User: The target is a DUF1488 domain-containing protein from Pseudomonadota: MQFNESHEGDYRIYVGAVESTRGDGYIAAMVVKRMQGGAIDAGVAFRDDSLACGYRWPSADEALQYAMNRARELIRKRSPALTC
The starting design is a 65-residue minibinder: SNYLIVNFRGKEVVIRKNTDHLEFFVETIKRIYGRLAVEGGLSEELRRDVESVVRQAEAEIRRLQ

Co-folded model of the target and the binder:
């Protein structure tokens, strides 16, 4: 398994790649958190640990790249899926 | 150091020591492997390995409080 973090604008991005139990690749996971606005409890703006409807990625790097790209897309287009 | 390093199935997993990152690690691992266990996919050895890395991350969260 492999994990990473990044940021874009007022958001922190956390991504993960977790091995499947069947040796068929990696599961992508992602969370986006709002980092400004003065609230200590400024919370999870978006979470998905079933990205691409259960698809498996052949490597950790590919799963992480997909998750990171998905998170940045949500932030850059100000998706209504972001709850804060 | 600024990193928690845990061994999972012969590989090092490196996680930055902040509460948000460690919580993401713990929650993600629990949700994914919990779902896979329900689908009939968790050996005893894998379950123990998952529990071990979760315990280490949770201990680190407590140290940061």
């Amino acid at each position: 398994m492999q994990f990473n973090e990044s940021h874009e604008g007022d958001y922190r991005i956390y991504v993960g790649a977790v091995e499947s139990t069947r040796g068929d690749g990696y599961i992508a996971a992602m969370v986006v958190k709002r980092m400004q606005g003065g609230a200590i409890d400024a919370g999870v703006a978006f979470r998905d640990d079933s990205l691409a409807c259960g698809y498996r990625w052949p490597s950790a790097d590919e799963a992480l790249q997909y998750a990171m790209n998905r998170a940045r897309e949500l932030i850059r287009k100000r998706s209504p899926a972001l709850t804060c | 150091s600024n990193y928690l390093i845990v061994n999972f199935r012969g590989k090092e997993v490196v996680i930055r020591k902040n509460t948000d990152h460690l919580e993401f690690f713990v929650e993600t691992i629990k949700r994914i492997y919990g779902r896979l266990a329900v689908e009939g996919g968790l050996s005893e050895e894998l379950r123990r390995d998952v529990e071990s890395v979760v315990r280490q991350a949770e201990a680190e969260i407590r140290r940061l409080q």
Where do they meet?

Expert: The binder's first helix lies across the target's strands, covering target F3, Y14, V18 and I27. Binder strand residues reach target M1 and E5, and charged helix residues pair with target K33, R47 and D49. All structures and binding outcomes here are computed predictions, not measurements.

User: Binder replacements I32L and R35L together: keep or toss?

Expert: Toss; predicted binding worsens sharply. In the starting design, I32 rests against target V18, I27 and D49, while binder R35 holds target D49 by a salt bridge and a backbone hydrogen bond. The mutant has no reliable bound position, and the two effects cannot be separated.

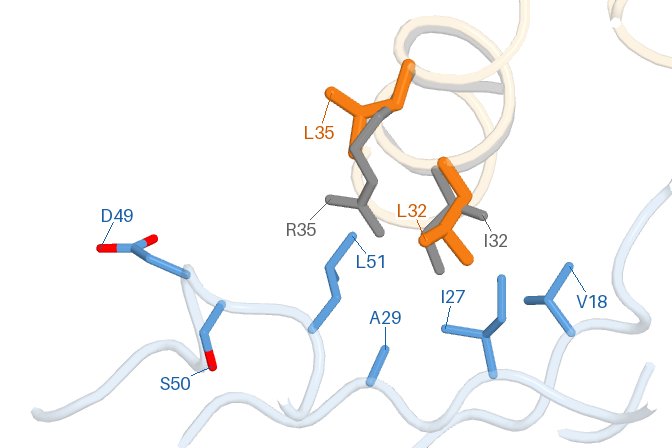
I32L and R35L near target V18, I27 and D49, with old side chains gray, new ones orange and target residues blue. Only one of the repeated predictions is pictured each time, with dashes for its possible hydrogen bonds; some don't hold up in repeat predictions, and the text doesn't count them.

User: What would you expect I32H to do to binding?

Expert: Probably weaken it, going by the prediction. Histidine still meets target V18 and I27 but loses D49, and binder Y33 loses its hydrogen bond to the target E19 backbone. A polar ring may suit this greasy patch less well than isoleucine.

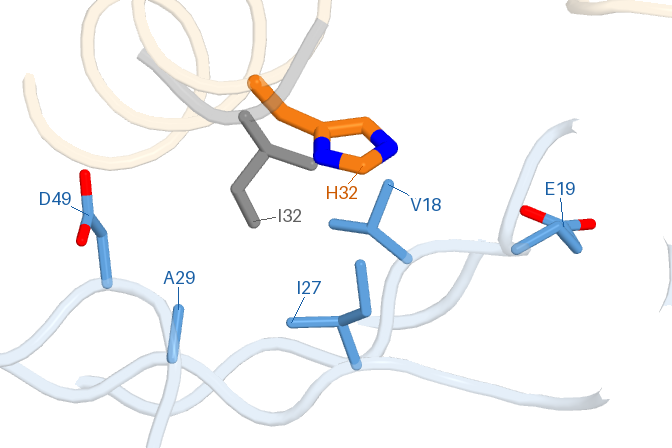
I32H beside target V18, I27 and D49.

User: How would you describe the impact of L46Q?

Expert: Positive, by the prediction, so this mutant becomes the current lead. Both side chains touch target T21 from the second helix. Elsewhere, binder R31 gains contact with target R47 despite their like charges, and binder F24 loses target A29. These shifts do not clearly explain the gain.

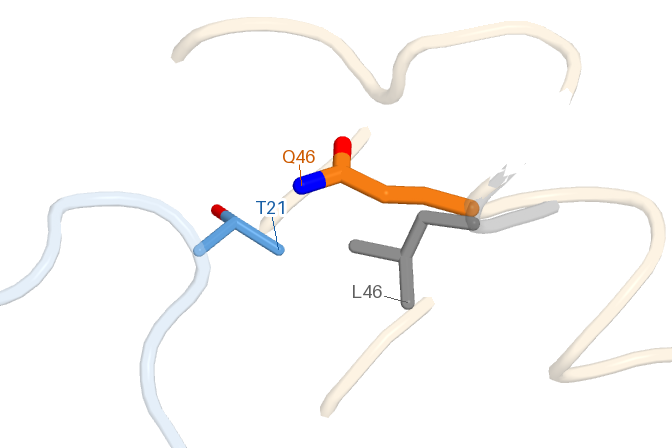
L46Q beside target T21.

User: Is Y33L a favourable change?

Expert: No, it is predicted to be strongly unfavourable. This first-helix tyrosine lies against target V18 and T21 and hydrogen-bonds to the E19 backbone. Leucine lacks both ring and hydroxyl, which may be why no dependable complex emerges.

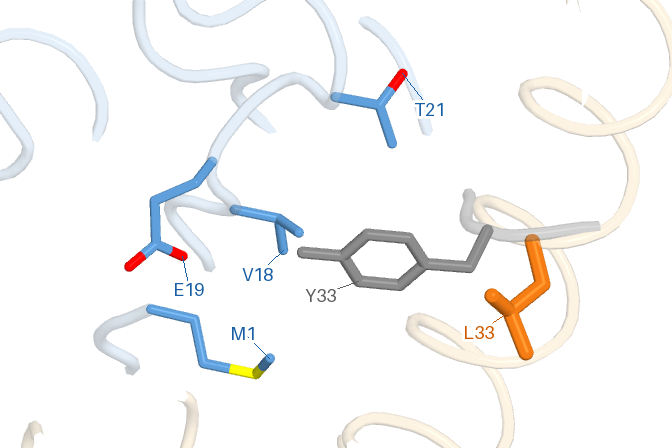
Y33L with target V18, E19 and T21.

User: D20L: keep or toss?

Expert: Either; predicted binding is about the same, so the current lead retains D20. Near the start of the first helix, aspartate touches target Y14 and forms a salt bridge with K33. Leucine keeps target Y14 and trades K33 for M35 and D41, so new packing may offset the lost charge pair.

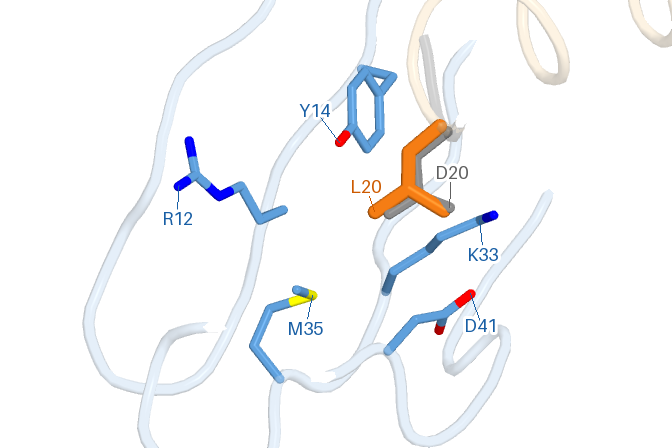
D20L among target Y14, K33, M35 and D41.

User: What should R31M with Y33I do to binding?

Expert: Weaken it greatly, according to the prediction. Methionine cannot form R31's salt bridge to target D49, and isoleucine cannot supply Y33's hydrogen bond to target E19. The mutant cannot be placed with confidence. That echoes Y33L, although R31M may contribute too.

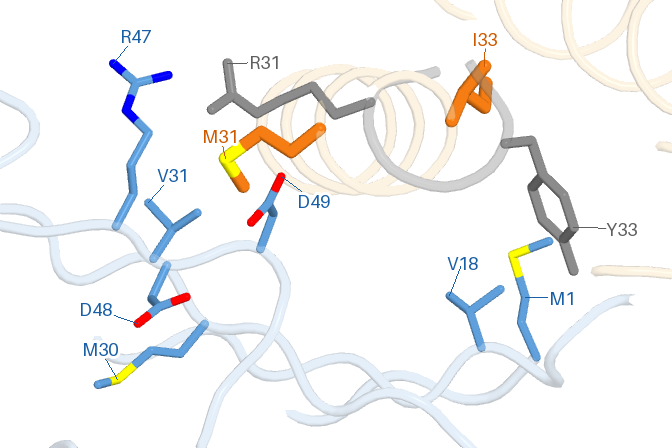
R31M and Y33I near target V18, R47 and D49.

User: What is the impact of V13Y?

Expert: Very negative, as modelled. Valine on the binder's second strand touches target M1. Tyrosine keeps that contact and adds a hydrogen bond to the same residue's backbone, so the contacts do not explain the drop.

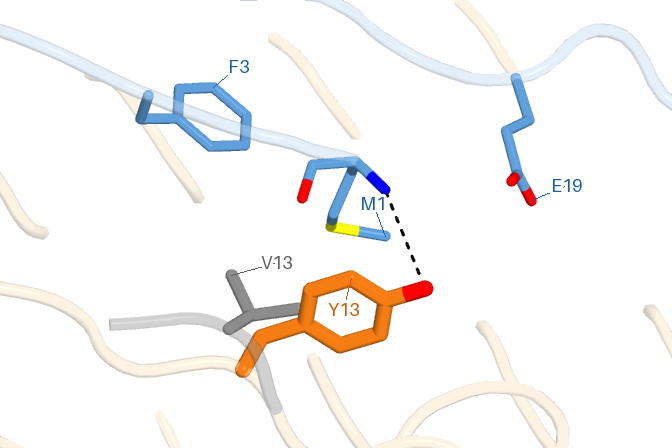
V13Y with target M1, F3 and E19.

User: Is F24Y with I32Y favourable?

Expert: No, expected binding is far worse. Binder F24 sits among target F3, Y14, V15, G16, M30 and V31, while binder I32 covers target V18 and I27. With both tyrosines, no convincing bound arrangement appears. Added bulk and polarity may be responsible, but this pair cannot show at which position.

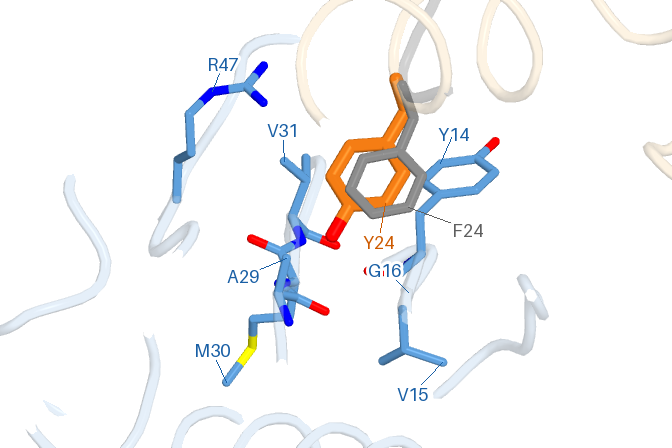
F24Y near target Y14, G16 and V31, with the mutant laid onto the earlier design's pose.

User: E27Q with G40Y: keep or toss?

Expert: Keep; predicted binding improves, and both join L46Q in the current lead. Glutamine gives up E27's salt bridge and only grazes target R47. At the end of the first helix, glycine hardly reaches target R22, whereas tyrosine lies against it. Aromatic rings pair well with arginine, a plausible benefit, but neither replacement is tested alone.

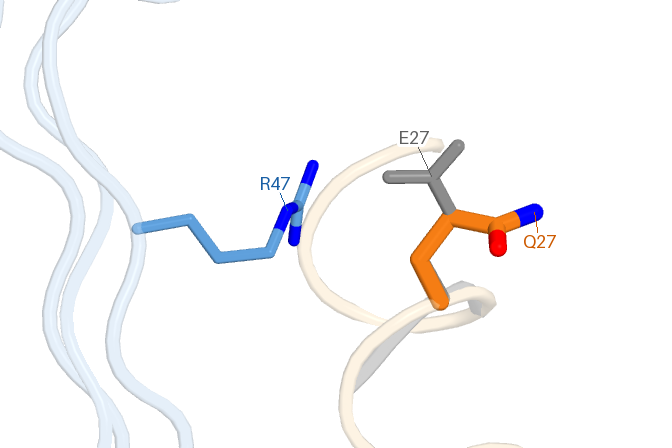
E27Q beside target R47.

User: What would you expect from F24W with T28M?

Expert: Weaker binding, as modelled. Tryptophan trades target G16 for A29, and methionine extends threonine's contact with target F3 to V18 and A29. However, binder H21 loses target N4 and E5, and binder I29 loses target F3. The larger side chains may displace their neighbours.

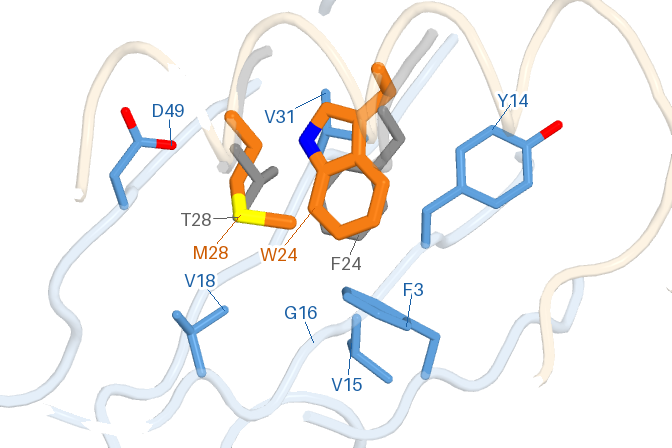
F24W and T28M with target F3, Y14, G16 and V18.

User: And the impact of F24W alone?

Expert: Negative, the prediction says. The ring again swaps target G16 for A29, and binder H21 again loses target N4 and E5. Binder T28 also leaves target F3. Tryptophan is therefore enough to cause a decline, perhaps because it is too large to seat the helix as phenylalanine does.

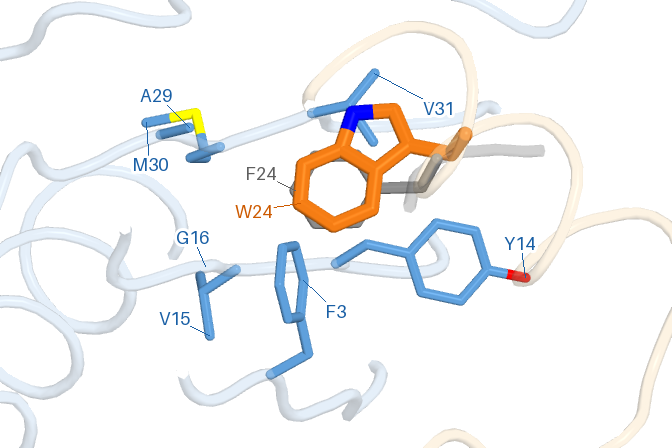
F24W among target F3, Y14, G16 and A29.

User: Would R35Y be favourable?

Expert: No, it is predicted to be unfavourable. Tyrosine touches target L51 but gives up arginine's salt bridge and backbone hydrogen bond to target D49. Binder Y33 also loses its bond to target E19. The new packing seems a poor exchange for those polar links.

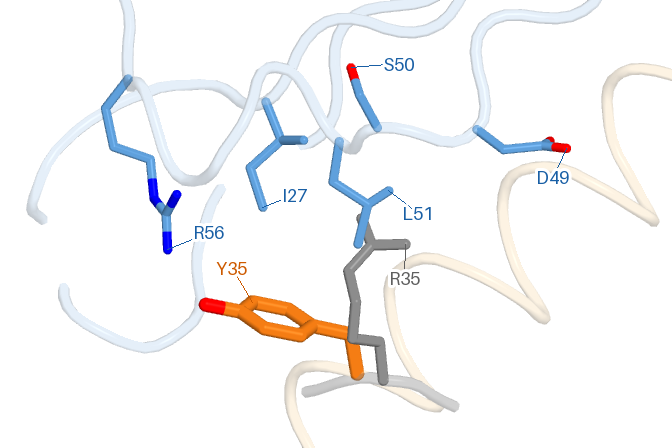
R35Y near target D49, S50 and L51.

User: L36K: keep or toss?

Expert: Toss; computed binding falls steeply. In the current lead, this first-helix leucine leans on target I27. Lysine finds no stable partner, and neighbouring binder R35 loses both links to target D49. A charge in place of a hydrophobic contact may unsettle this end of the helix.

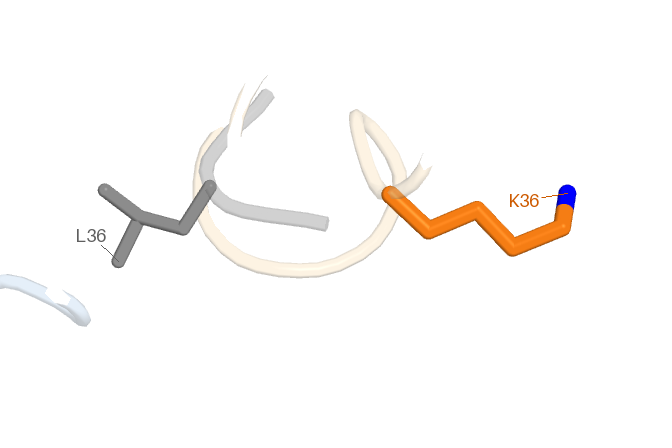
L36K, with the old binder laid onto the new pose and no target residue near enough to draw.

User: What should F24Y do on its own?

Expert: Greatly weaken predicted binding. It only adds a hydroxyl to the ring that sits against target F3, Y14, V15, G16, M30 and V31, yet no trustworthy pose remains. The site may lack room or a partner for that group. The damage does not require I32Y.

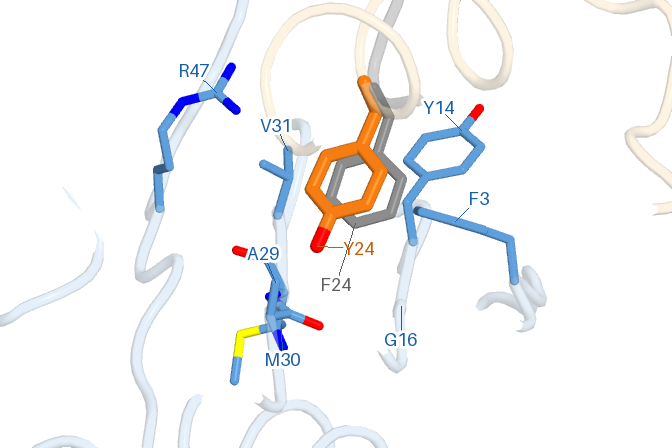
F24Y by target F3, Y14 and V31, with the mutant superimposed on the earlier design's pose.

User: How would you describe the impact of F24R?

Expert: Severely negative in the prediction, with no well-defined complex. Arginine puts a flexible, charged chain where phenylalanine lies against the target's strands. Together with tyrosine and tryptophan, it suggests that this site selects for both size and nonpolar character.

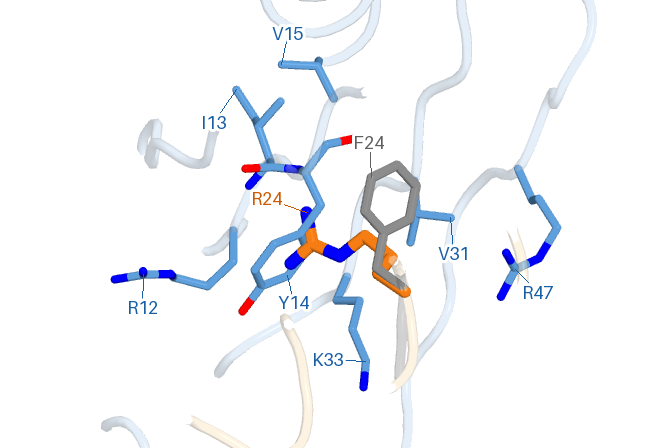
F24R near target Y14, V31 and K33, with the mutant overlaid on the earlier design's pose.

User: Is R16H a favourable change?

Expert: Neutral, as predicted, and R16 stays. From the second strand, arginine touches target E5 and forms a salt bridge with it. Histidine keeps the contact and makes a hydrogen bond instead, which appears to serve about as well.

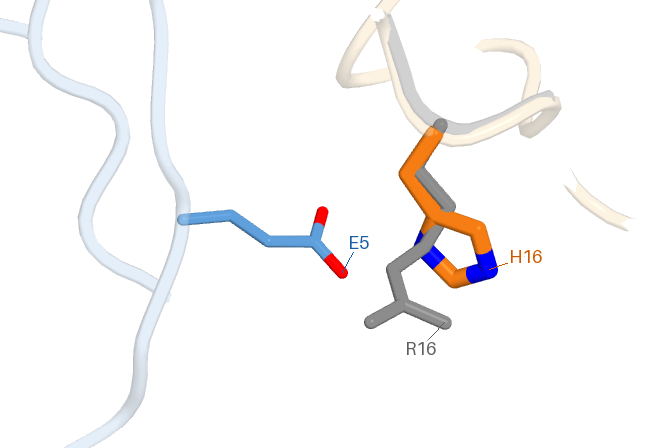
R16H beside target E5.

User: I29M with I32V: keep or toss?

Expert: Either; modelled binding hardly changes, and the current lead stands. Position 29 keeps target M1 but loses F3 and V18, while position 32 keeps target V18 but loses I27. New contacts may compensate, including binder V13 with target F3 and a hydrogen bond from binder N18 to target E5.

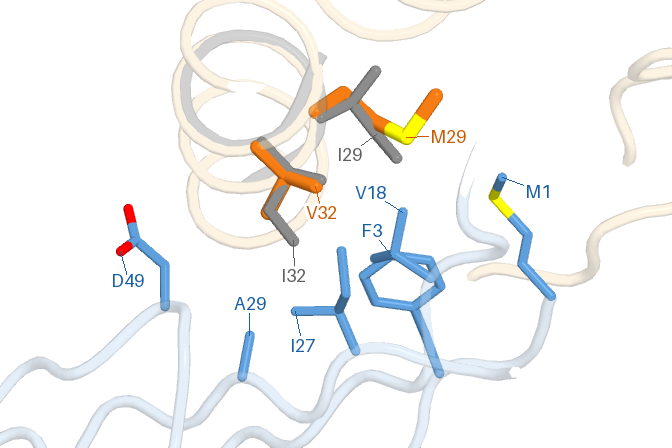
I29M and I32V with target M1, F3, V18 and I27.

User: What would you expect R35K to do?

Expert: Weaken predicted binding, so R35 stays. Lysine keeps the positive charge but loses both the salt bridge and the backbone hydrogen bond to target D49, and only brushes target A52. Charge alone seems insufficient; arginine's longer reach and forked tip may be what secures those links.

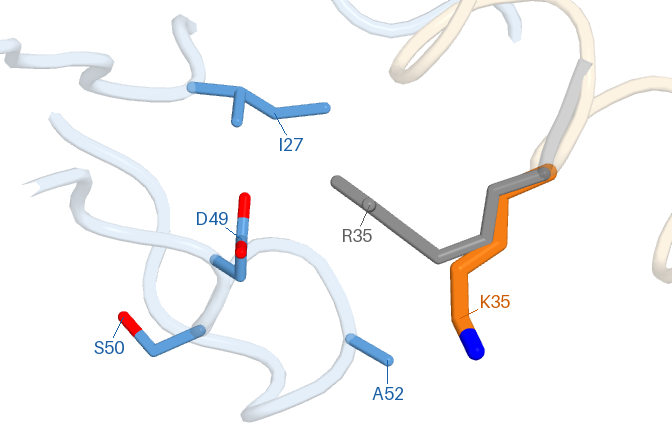
R35K near target D49, S50 and A52.

User: How would you describe the impact of I15L?

Expert: Positive for predicted binding, so it is carried forward. Isoleucine on the second strand has no consistent target contact, whereas leucine reaches target F3. Binder H21 also gains target F3, and binder N18 and H21 both hydrogen-bond to target E5. In exchange, binder R16 loses its salt bridge, and binder D20 and H21 stop packing against target K33 and Y14, respectively. Leucine's different branching may allow a closer fit around target F3.

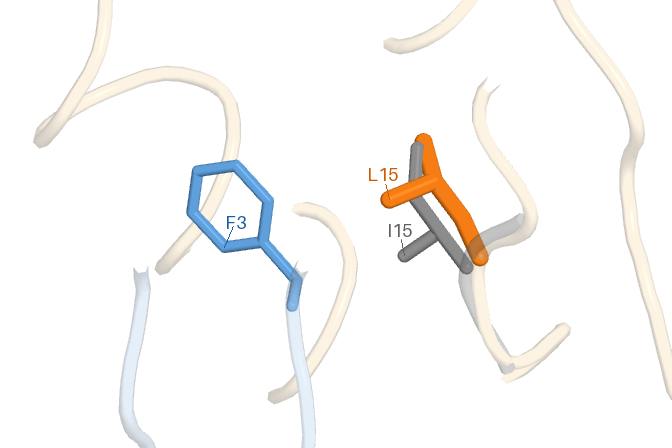
I15L beside target F3.

User: Which design comes out best overall?

Expert: The one carrying I15L, E27Q, G40Y and L46Q. Its predicted binding is far better than the starting design's, and its interface is modelled with confidence. Its sequence is: SNYLIVNFRGKEVVLRKNTDHLEFFVQTIKRIYGRLAVEYGLSEEQRRDVESVVRQAEAEIRRLQ

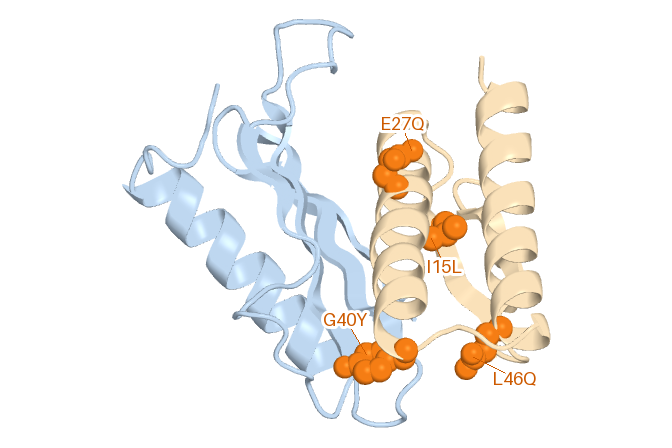
The whole final complex, with the target pale blue, the binder pale orange and the side chains that differ from the start as orange spheres.

User: What does this target want from a binder?

Expert: The predictions favour a helix with a closely fitted hydrophobic face against the target's strands. Binder position 24 does best with phenylalanine, set among target F3, Y14 and V31. Binder F25, T28 and I29 also gather around target F3, and leucine at binder position 15 helpfully joins them. Binder position 32 appears to suit a beta-branched, nonpolar side chain against target V18: isoleucine, or valine when paired with I29M. Binder L36 extends that face to target I27.

They also favour specific polar links: binder Y33 to the target E19 backbone, and binder R35 to target D49. Glutamine is preferred to leucine at binder position 46, and binder Q27 and Y40 help as a pair, with the tyrosine against target R22. Binder positions 16 and 20 are more forgiving, accepting histidine and leucine, respectively.

On the binder, the predictions argue against larger or more polar side chains at 24, histidine at 32, an aliphatic residue at 33, lysine or tyrosine at 35, lysine at 36 and tyrosine at 13.